# Antibody Fv variants against a 3-hydroxyacyl-ACP dehydratase

Target, a 3-hydroxyacyl-ACP dehydratase from Bacteroidia: MPVIELFDYTIDSLSEGEIRASLRFNKMHPVYAGHFPGTPVTPGVCQLMAVKAVVSDALGQALQLSLAPEIKFLSMHNPFESESLTLAIKYGIGEDQVISVNALISDKQRKILKLNGEYRAV

Starting Fv, numbered sequentially along each chain: VH: EVQLVESGAEVKKPGSSVKVSCKASGYSFRRNPMHWVRQAPGQGLEWMGGIWTILRRTYYAQKFQGRVTITADESTSTAYMELSSLRSEDTAVYYCARLDLFPAFGLDVWGQGTTVTVSS VL: QSALTQPASVSGSLGQSVTISCTGTSSDIGKLKRVSWYQQHPGKAPNLMIYESNRASGVSNRFSGSKSGNTASLTISGLQAEDEADYYCSSRGGNNIYVFGGGTKLTVL

Structure prediction before any mutation:
């Protein structure tokens, strides 16, 4: 039996320094029973895991967040109210072994997470 | 124009090593990964590994683990692939190929290929 | 063993269409991810034709790529004599790990 996954994604487009993906958090994942009983809320750390997974997949390199000057959790996400989210990433490859990432997770027009971060190869 | 120019053909004996070079021009060498793909006579393409110089990362196919070393010299915009403990099965054409970083997974520019013949 | 399966050969008549398949496996290593297609004429280096459903720069609109489930397809319409070549699919996983299919020889009749 496969392990119950917290989320999956589809990379919808890749262009110059830009990634667009559809994110689907598994509303049946056990995390939502504990976070929070009667009021499912996708944890912020799970959203950061999704950003890492998407940017690593797109670039073909395992990455880790090394610095995050800005992380804003702008709205709560309930996977029972909205199944599919949009992840938009702008990235740059710098001269200092760092990949810069600006990420936005949205539910239609409602912003869920905004991240300005630096990633490094694992 | 983007070009990859590989070193010349080599004839090697079993048990020796070969080092193929790939000189790049026409783009920012260190920003794009460089990959190595070989093709034995009458056979298909086989990925060997790659290097992403700006991130200081190398990648190796499990089949070649321990025998292949991929390096780069940024000052000459040259990538190298060294294959050790050569066997007759390593007779092949060895290609270098650039990864198109935008979008980040197509091998869009290829070298002309280097023929390596391993025989006793 | 490479996890990507292609037919060894396909053929089609001038002006017709042909489809070349590329099937991954259920394993994590063999699943199709970030699929590309390459054309190779005898004695020449491979040439990138398709990445996912997009054509590489300068590639004729007679070439198209698609994917359904764990099978990717390269379709060539309006077959011309110069289309006779070997065709390879590839999958790129995490950590820049590539896998190529075994190749398909296209014969134009």
């Amino acid at each position: 039996m496969p392990v119950i996954e917290l989320f999956d994604y589809t990379i919808d487009s890749l262009s110059e320094g830009e990634i667009r993906a559809s994110l689907r958090f598994n509303k049946m994942h056990p995390v939502y029973a504990g976070h929070f009983p009667g009021t499912p809320v996708t944890p912020g750390v799970c959203q950061l895991m999704a950003v890492k997974a998407v940017v690593s997949d797109a670039l073909g390199q395992a990455l880790q967040l090394s610095l995050a000057p800005e992380i804003k959790f702008l709205s709560m996400h309930n996977p029972f109210e909205s199944e599919s989210l949009t992840l938009a990433i702008k990235y740059g490859i710098g001269e200092d072994q760092v990949i810069s990432v600006n990420a936005l997770i949205s539910d239609k027009q409602r912003k869920i997470l905004k991240l300005n971060g630096e990633y490094r190869a694992v | 124009e983007v070009q990859l120019v590989e070193s010349g053909a080599e004839v090697k004996k079993p048990g020796s090593s070969v080092k193929v070079s790939c000189k790049a021009s026409g783009y920012s060498f260190r920003r794009n990964p460089m990959h190595w793909v070989r093709q034995a006579p009458g056979q298909g393409l086989e990925w060997m590994g790659g290097i992403w110089t700006i991130l200081r990362r190398t990648y190796y196919a499990q089949k070649f683990q321990g025998r292949v070393t991929i390096t780069a010299d940024e000052s000459t915009s040259t990538a190298y692939m060294e294959l050790s403990s050569l066997r007759s099965e390593d007779t092949a054409v060895y290609y270098c190929a650039r990864l198109d970083l935008f979008p980040a997974f197509g091998l869009d520019v290829w070298g002309q290929g280097t023929t390596v013949t391993v025989s006793s | 063993q490479s996890a990507l399966t292609q037919p060894a050969s396909v053929s089609g008549s001038l002006g017709q269409s042909v489809t070349i398949s590329c099937t991954g496996t259920s394993s994590d290593i063999g699943k199709l991810k970030r699929v590309s297609w390459y054309q190779q004429h005898p004695g020449k280096a491979p040439n990138l034709m398709i990445y996912e459903s997009n054509r590489a720069s300068g590639v004729s609109n007679r070439f198209s790529g698609s994917k359904s489930g764990n099978t990717a397809s390269l379709t060539i319409s309006g077959l011309q004599a110069e289309d006779e070549a070997d065709y390879y699919c590839s999958s790129r996983g995490g950590n820049n790990i590539y896998v190529f299919g075994g190749g398909t020889k296209l014969t134009v009749l």

All structures and outcomes here come from comparing computed models of the complex, and none is measured.

1. Heavy R31K and I54A change Arg31 in CDR-H1, which grazes target Ile93, and Ile54 in CDR-H2, which rests against target Ile93, Gly94 and Glu95. Predicted binding is essentially unchanged, so the start remains the parent sequence. Heavy Lys31 and Ala54 make only glancing contacts, but a new hydrogen bond from heavy Arg30 to the target Gly94 backbone may offset the lost packing.

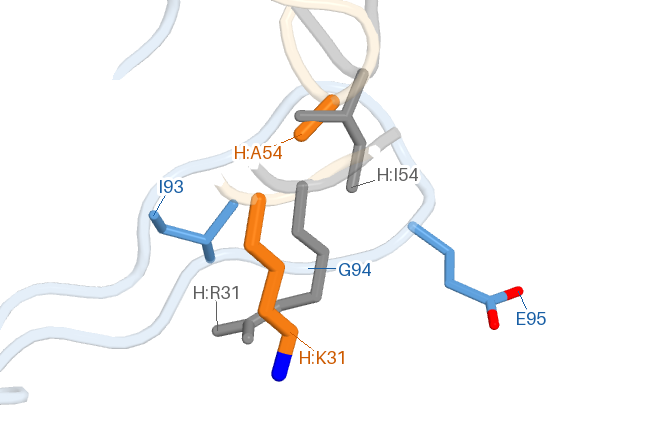
Heavy I54A and R31K beside target Ile93, Gly94 and Glu95, with old side chains gray, new ones orange and target residues blue. Here and below, any dashes link polar atoms that lie close in one sampled model; some don't hold up in repeat predictions, and the text doesn't count them.

2. Heavy F102G and A104P alter CDR-H3, where Phe102 lies against target Glu16, Gly17 and Tyr91, and Ala104 brushes target Ala58 and Leu59. Engagement is predicted to strengthen, and this variant becomes the parent sequence. Heavy Gly102 only skims target Glu16 and heavy Pro104 has no lasting contact, so contacts do not explain the gain. A flexible glycine, a rigid proline or both may give the loop a better shape.

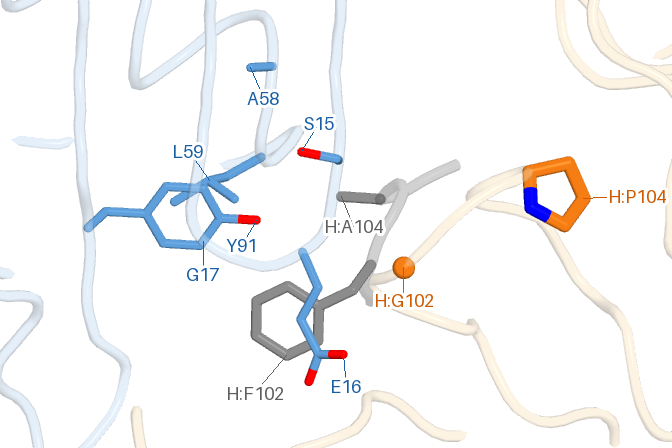
Heavy F102G and A104P near target Glu16, Gly17, Ala58, Leu59 and Tyr91.

3. Heavy T53P replaces a CDR-H2 threonine that has no persistent target contact. Predicted affinity declines. The proline makes none either, so any cost is probably indirect, perhaps backbone strain between the contacting heavy Trp52 and Ile54.

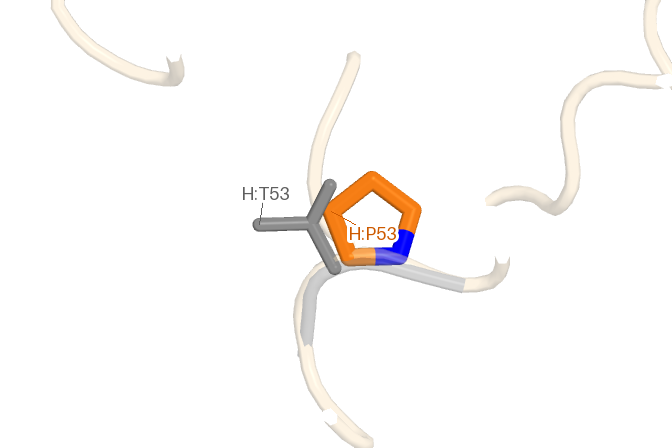
Heavy T53P, with no target residue near enough to draw.

4. Light N95V replaces a CDR-L3 asparagine that pairs backbone to backbone with target Gly60 and hydrogen-bonds to the target Ala62 backbone. Predicted binding is much weaker than for the parent sequence. Valine leans on Ala62 without either bond, and light Asn96 loses its backbone bond to Gly60. A β-branched, nonpolar residue probably suits this turn poorly, and new salt bridges elsewhere do not compensate.

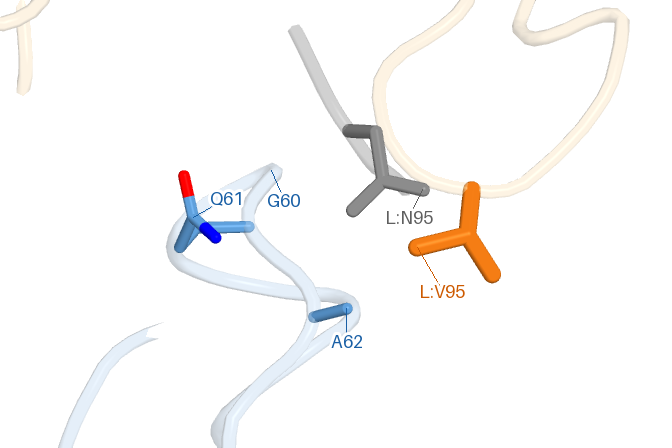
Light N95V beside target Gly60, Gln61 and Ala62.

5. Heavy R31S is paired with light N95G. In the parent sequence, heavy Arg31 now hydrogen-bonds to the target Ile93 backbone, while light Asn95 holds target Gly60 and Ala62. Modelled engagement fades sharply. The variant cannot be placed reliably on the target; either set of bonds may be at stake, and this trial cannot separate them.

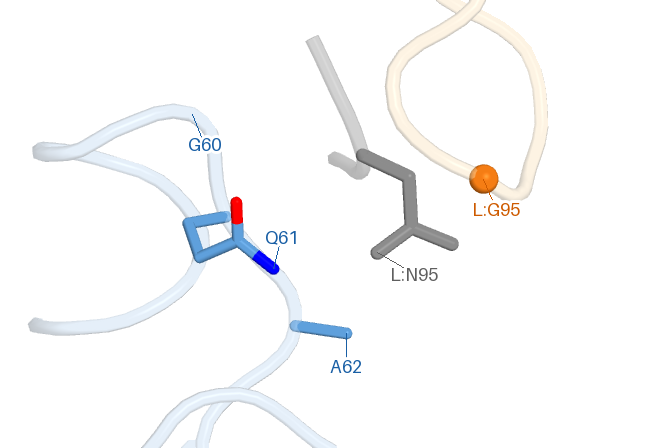
Light N95G beside target Gly60, Gln61 and Ala62.

6. Light Y51F removes the hydroxyl from a framework tyrosine that sits against target Leu14. Predicted affinity holds steady, and the mutation is not carried forward. Phenylalanine keeps the contact, suggesting that the ring is what matters to this leucine.

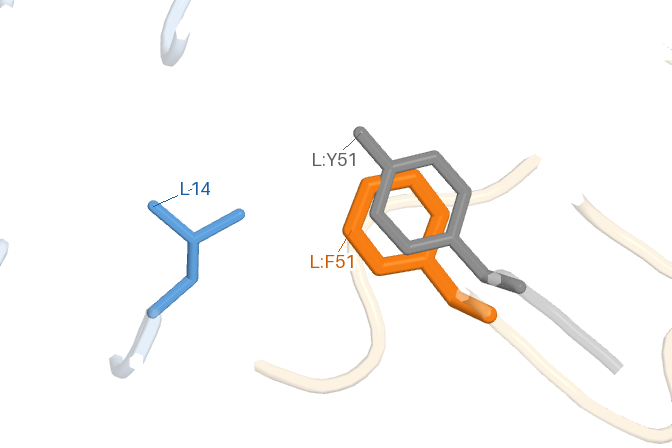
Light Y51F beside target Leu14.

7. Heavy W52T and P103H replace a tryptophan lying across target Gln61 and Ile93 and a proline resting on target Ser15. Predicted binding is greatly weakened, and no dependable binding geometry emerges. Threonine could hardly cover the same surface as an indole, though the histidine may also contribute.

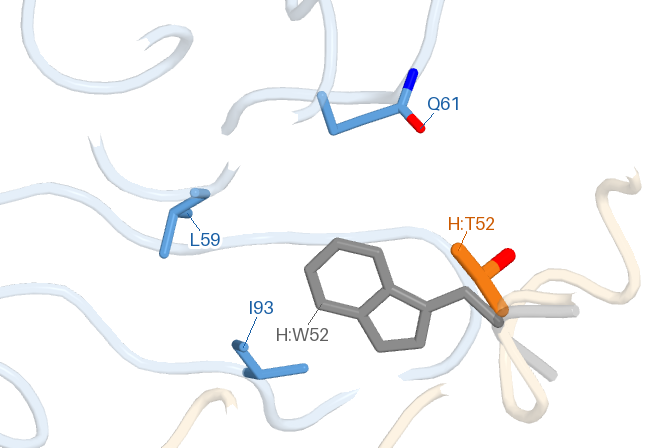
Heavy W52T, overlaid on the parent sequence's pose, near target Leu59, Gln61 and Ile93.

8. Heavy R31K and D100N change the arginine bonded to the target Ile93 backbone and a CDR-H3 aspartate with no stable target contact. Engagement is predicted to fade. Heavy Lys31 merely brushes Ile93, heavy Asn100 gains no contact, and heavy Phe105 leaves target Leu14. Lysine may cost more here than in trial 1, where the arginine had no such bond to lose, but D100N could equally be responsible.

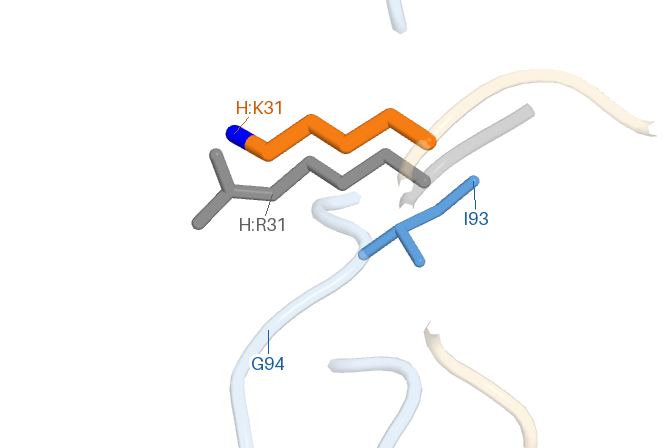
Heavy R31K beside target Ile93 and Gly94.

9. Heavy R31N changes only the arginine that reaches the target Ile93 backbone. Predicted affinity declines steeply. The complex is too uncertain to read contacts from, but a short, neutral amide probably cannot replace the long reach of the guanidinium.

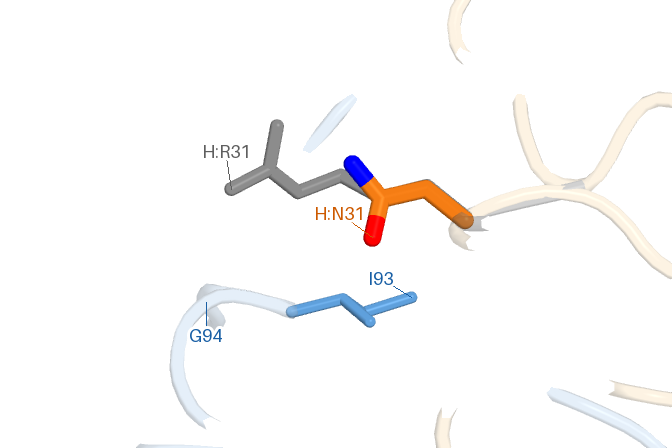
Heavy R31N, overlaid on the parent sequence's pose, near target Ile93 and Gly94.

10. Heavy L55S and light G93Y replace a leucine nestled among target Gln97, Ile99 and Ala121 and a glycine that just reaches target Gly60. Predicted binding is far weaker, with no well-defined placement. Serine may give up nonpolar packing, tyrosine may crowd CDR-L3, or both.

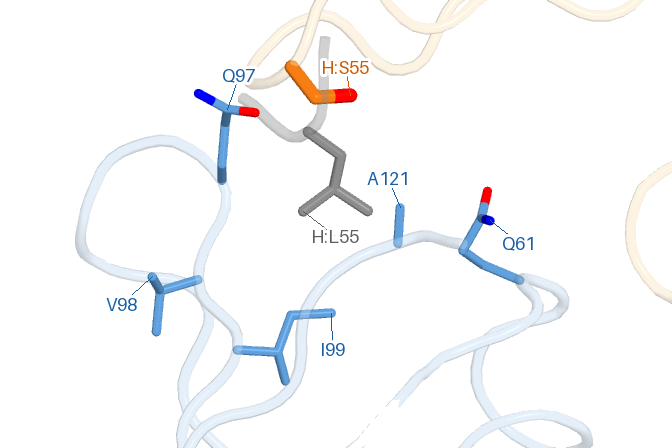
Heavy L55S, overlaid on the parent sequence's pose, near target Gln97, Ile99 and Ala121.

11. Light N96H replaces an asparagine that hydrogen-bonds to the target Gly60 backbone through both main chain and side chain. Modelled engagement weakens. Histidine lies against Gly60 without those bonds, and light Arg92 trades its bond to the target Ala58 backbone for a salt bridge with target Asp57. Simple contact seems a poor substitute for hydrogen bonding on this target loop.

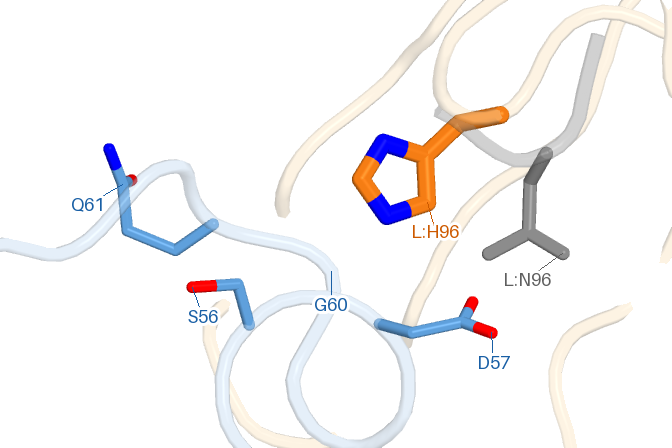
Light N96H near target Asp57, Gly60 and Gln61, with the earlier binder overlaid on the variant's pose.

12. Light G94S and N95G alter Gly94, whose backbone pairs with target Gln61 and Ala62, and Asn95, bonded to target Gly60 and Ala62. Predicted affinity drops sharply. Neither new residue keeps a steady contact, and light Asn96 loses its backbone bond to Gly60. Since any of these residues could offer main-chain bonds, the likely cause is a changed loop conformation.

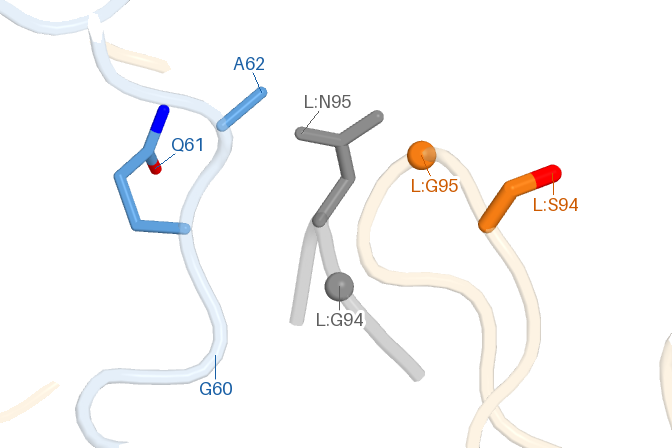
Light G94S and N95G beside target Gly60, Gln61 and Ala62.

13. Heavy R31Y puts an aromatic ring in place of the arginine bonded to the target Ile93 backbone. Predicted binding is much weaker, and the variant has no trustworthy pose. Together with R31N, this suggests that neither bulk nor a polar group is enough, and that arginine's charge or geometry matters.

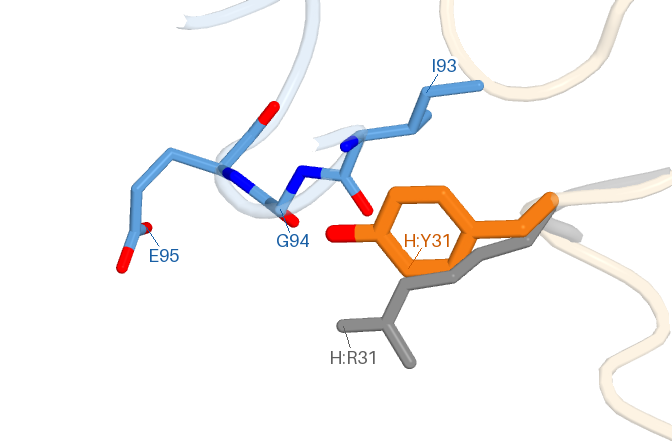
Heavy R31Y, overlaid on the parent sequence's pose, near target Ile93, Gly94 and Glu95.

14. Heavy P103A and light G93L replace the proline on target Ser15 and the glycine grazing target Gly60. Engagement is expected to fade. Heavy Ala103 only skims target Asp12, light Leu93 finds no stable partner, and the binder shifts, with heavy Arg31 and Ile54 losing their hold on target Ile93. That loss may explain the decline, though either mutation could cause the shift.

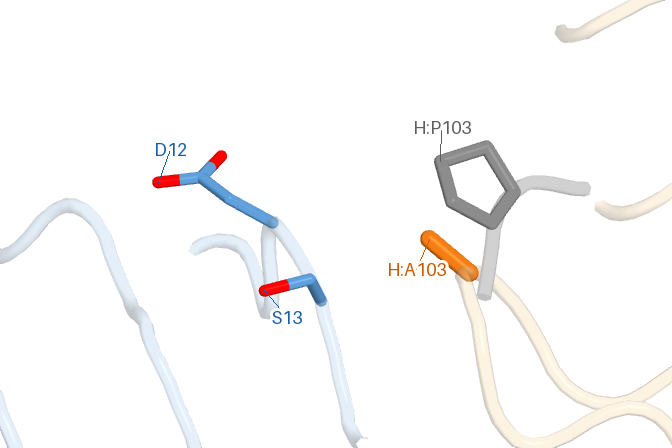
Heavy P103A near target Asp12 and Ser13, with the earlier binder overlaid on the variant's pose.

15. Heavy P103N changes only the proline resting on target Ser15. Predicted affinity improves, and this variant becomes the parent sequence. The asparagine lightly touches target Leu14, Ser15 and Glu16, but heavy Gly102 gains a backbone bond with Glu16, heavy Leu101 settles against target Tyr91, and heavy Arg31 against target Ile93. Removing the proline ring probably frees CDR-H3 to align with the target's backbone.

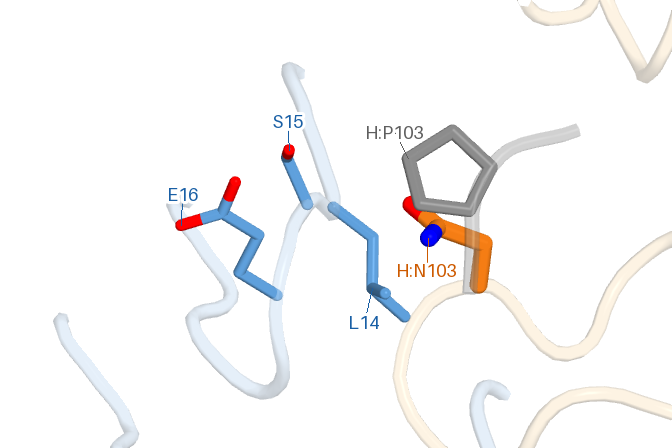
Heavy P103N beside target Leu14, Ser15 and Glu16.

16. Heavy R57A and light N95G remove an arginine that lies on target Ala121 and bonds to its backbone and that of Val122, and the asparagine paired with target Gly60. Predicted binding falls far below that of the parent sequence. Heavy Ala57 only grazes target Gln61, light Gly95 has no lasting contact, and heavy Gly102 loses its backbone bonds to target Glu16 and Gly17. The disruption seems to spread across the interface, but cannot be assigned to one mutation.

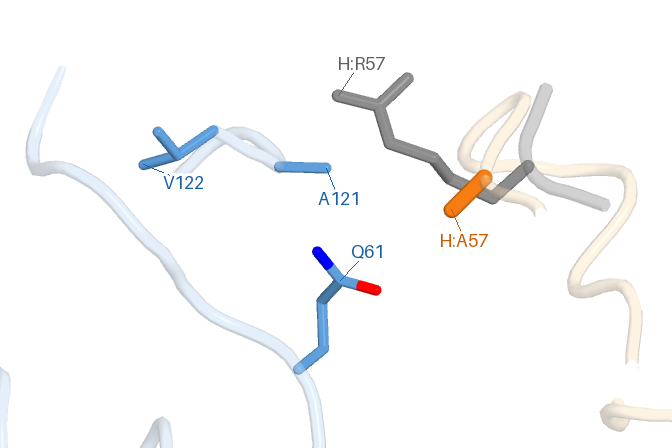
Heavy R57A near target Gln61, Ala121 and Val122.

The best design overall comes from trial 15 and carries heavy F102G, P103N and A104P. It is predicted to bind far better than the start, with moderate confidence in the modelled interface.

Final sequence: VH: EVQLVESGAEVKKPGSSVKVSCKASGYSFRRNPMHWVRQAPGQGLEWMGGIWTILRRTYYAQKFQGRVTITADESTSTAYMELSSLRSEDTAVYYCARLDLGNPFGLDVWGQGTTVTVSS VL: QSALTQPASVSGSLGQSVTISCTGTSSDIGKLKRVSWYQQHPGKAPNLMIYESNRASGVSNRFSGSKSGNTASLTISGLQAEDEADYYCSSRGGNNIYVFGGGTKLTVL

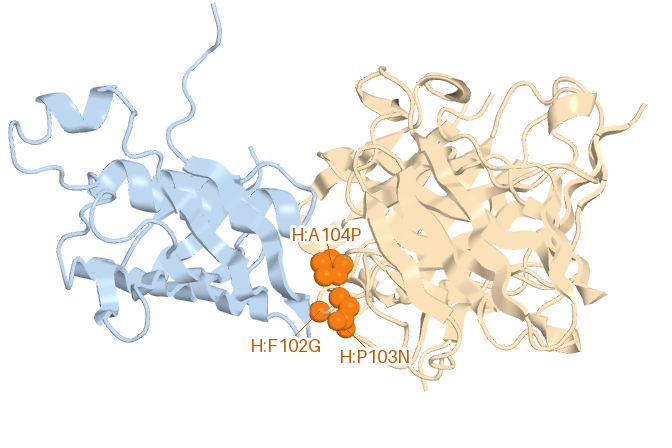
The final complex, with the target pale blue, the binder pale orange and side chains that differ from the start as orange spheres.

The predictions favor a binder that hydrogen-bonds to this target's exposed backbone. On the heavy chain, that means arginine at 31 for target Ile93 and, less certainly, at 57 for target Ala121 and Val122. Gly-Asn-Pro at heavy 102 to 104 appears to bring the main chain against target Glu16 and Gly17. On the light chain, they favor asparagines at 95 and 96 against target Gly60, probably helped by glycines at 93 and 94.

Around these bonds, the best model keeps nonpolar side chains at heavy 54, 55, 101 and 105, facing target Ile93, Ile99, Tyr91 and Leu14, and a salt bridge from light Arg34 to target Asp57. Light 51 accepts tyrosine or phenylalanine. The predictions disfavor proline at heavy 53, asparagine or tyrosine at heavy 31, valine at light 95 and histidine at light 96. Shrinking heavy Trp52, Leu55 or Arg57, putting glycine at light 95 and enlarging light Gly93 or Gly94 also look unfavorable, though that evidence comes only from paired mutations.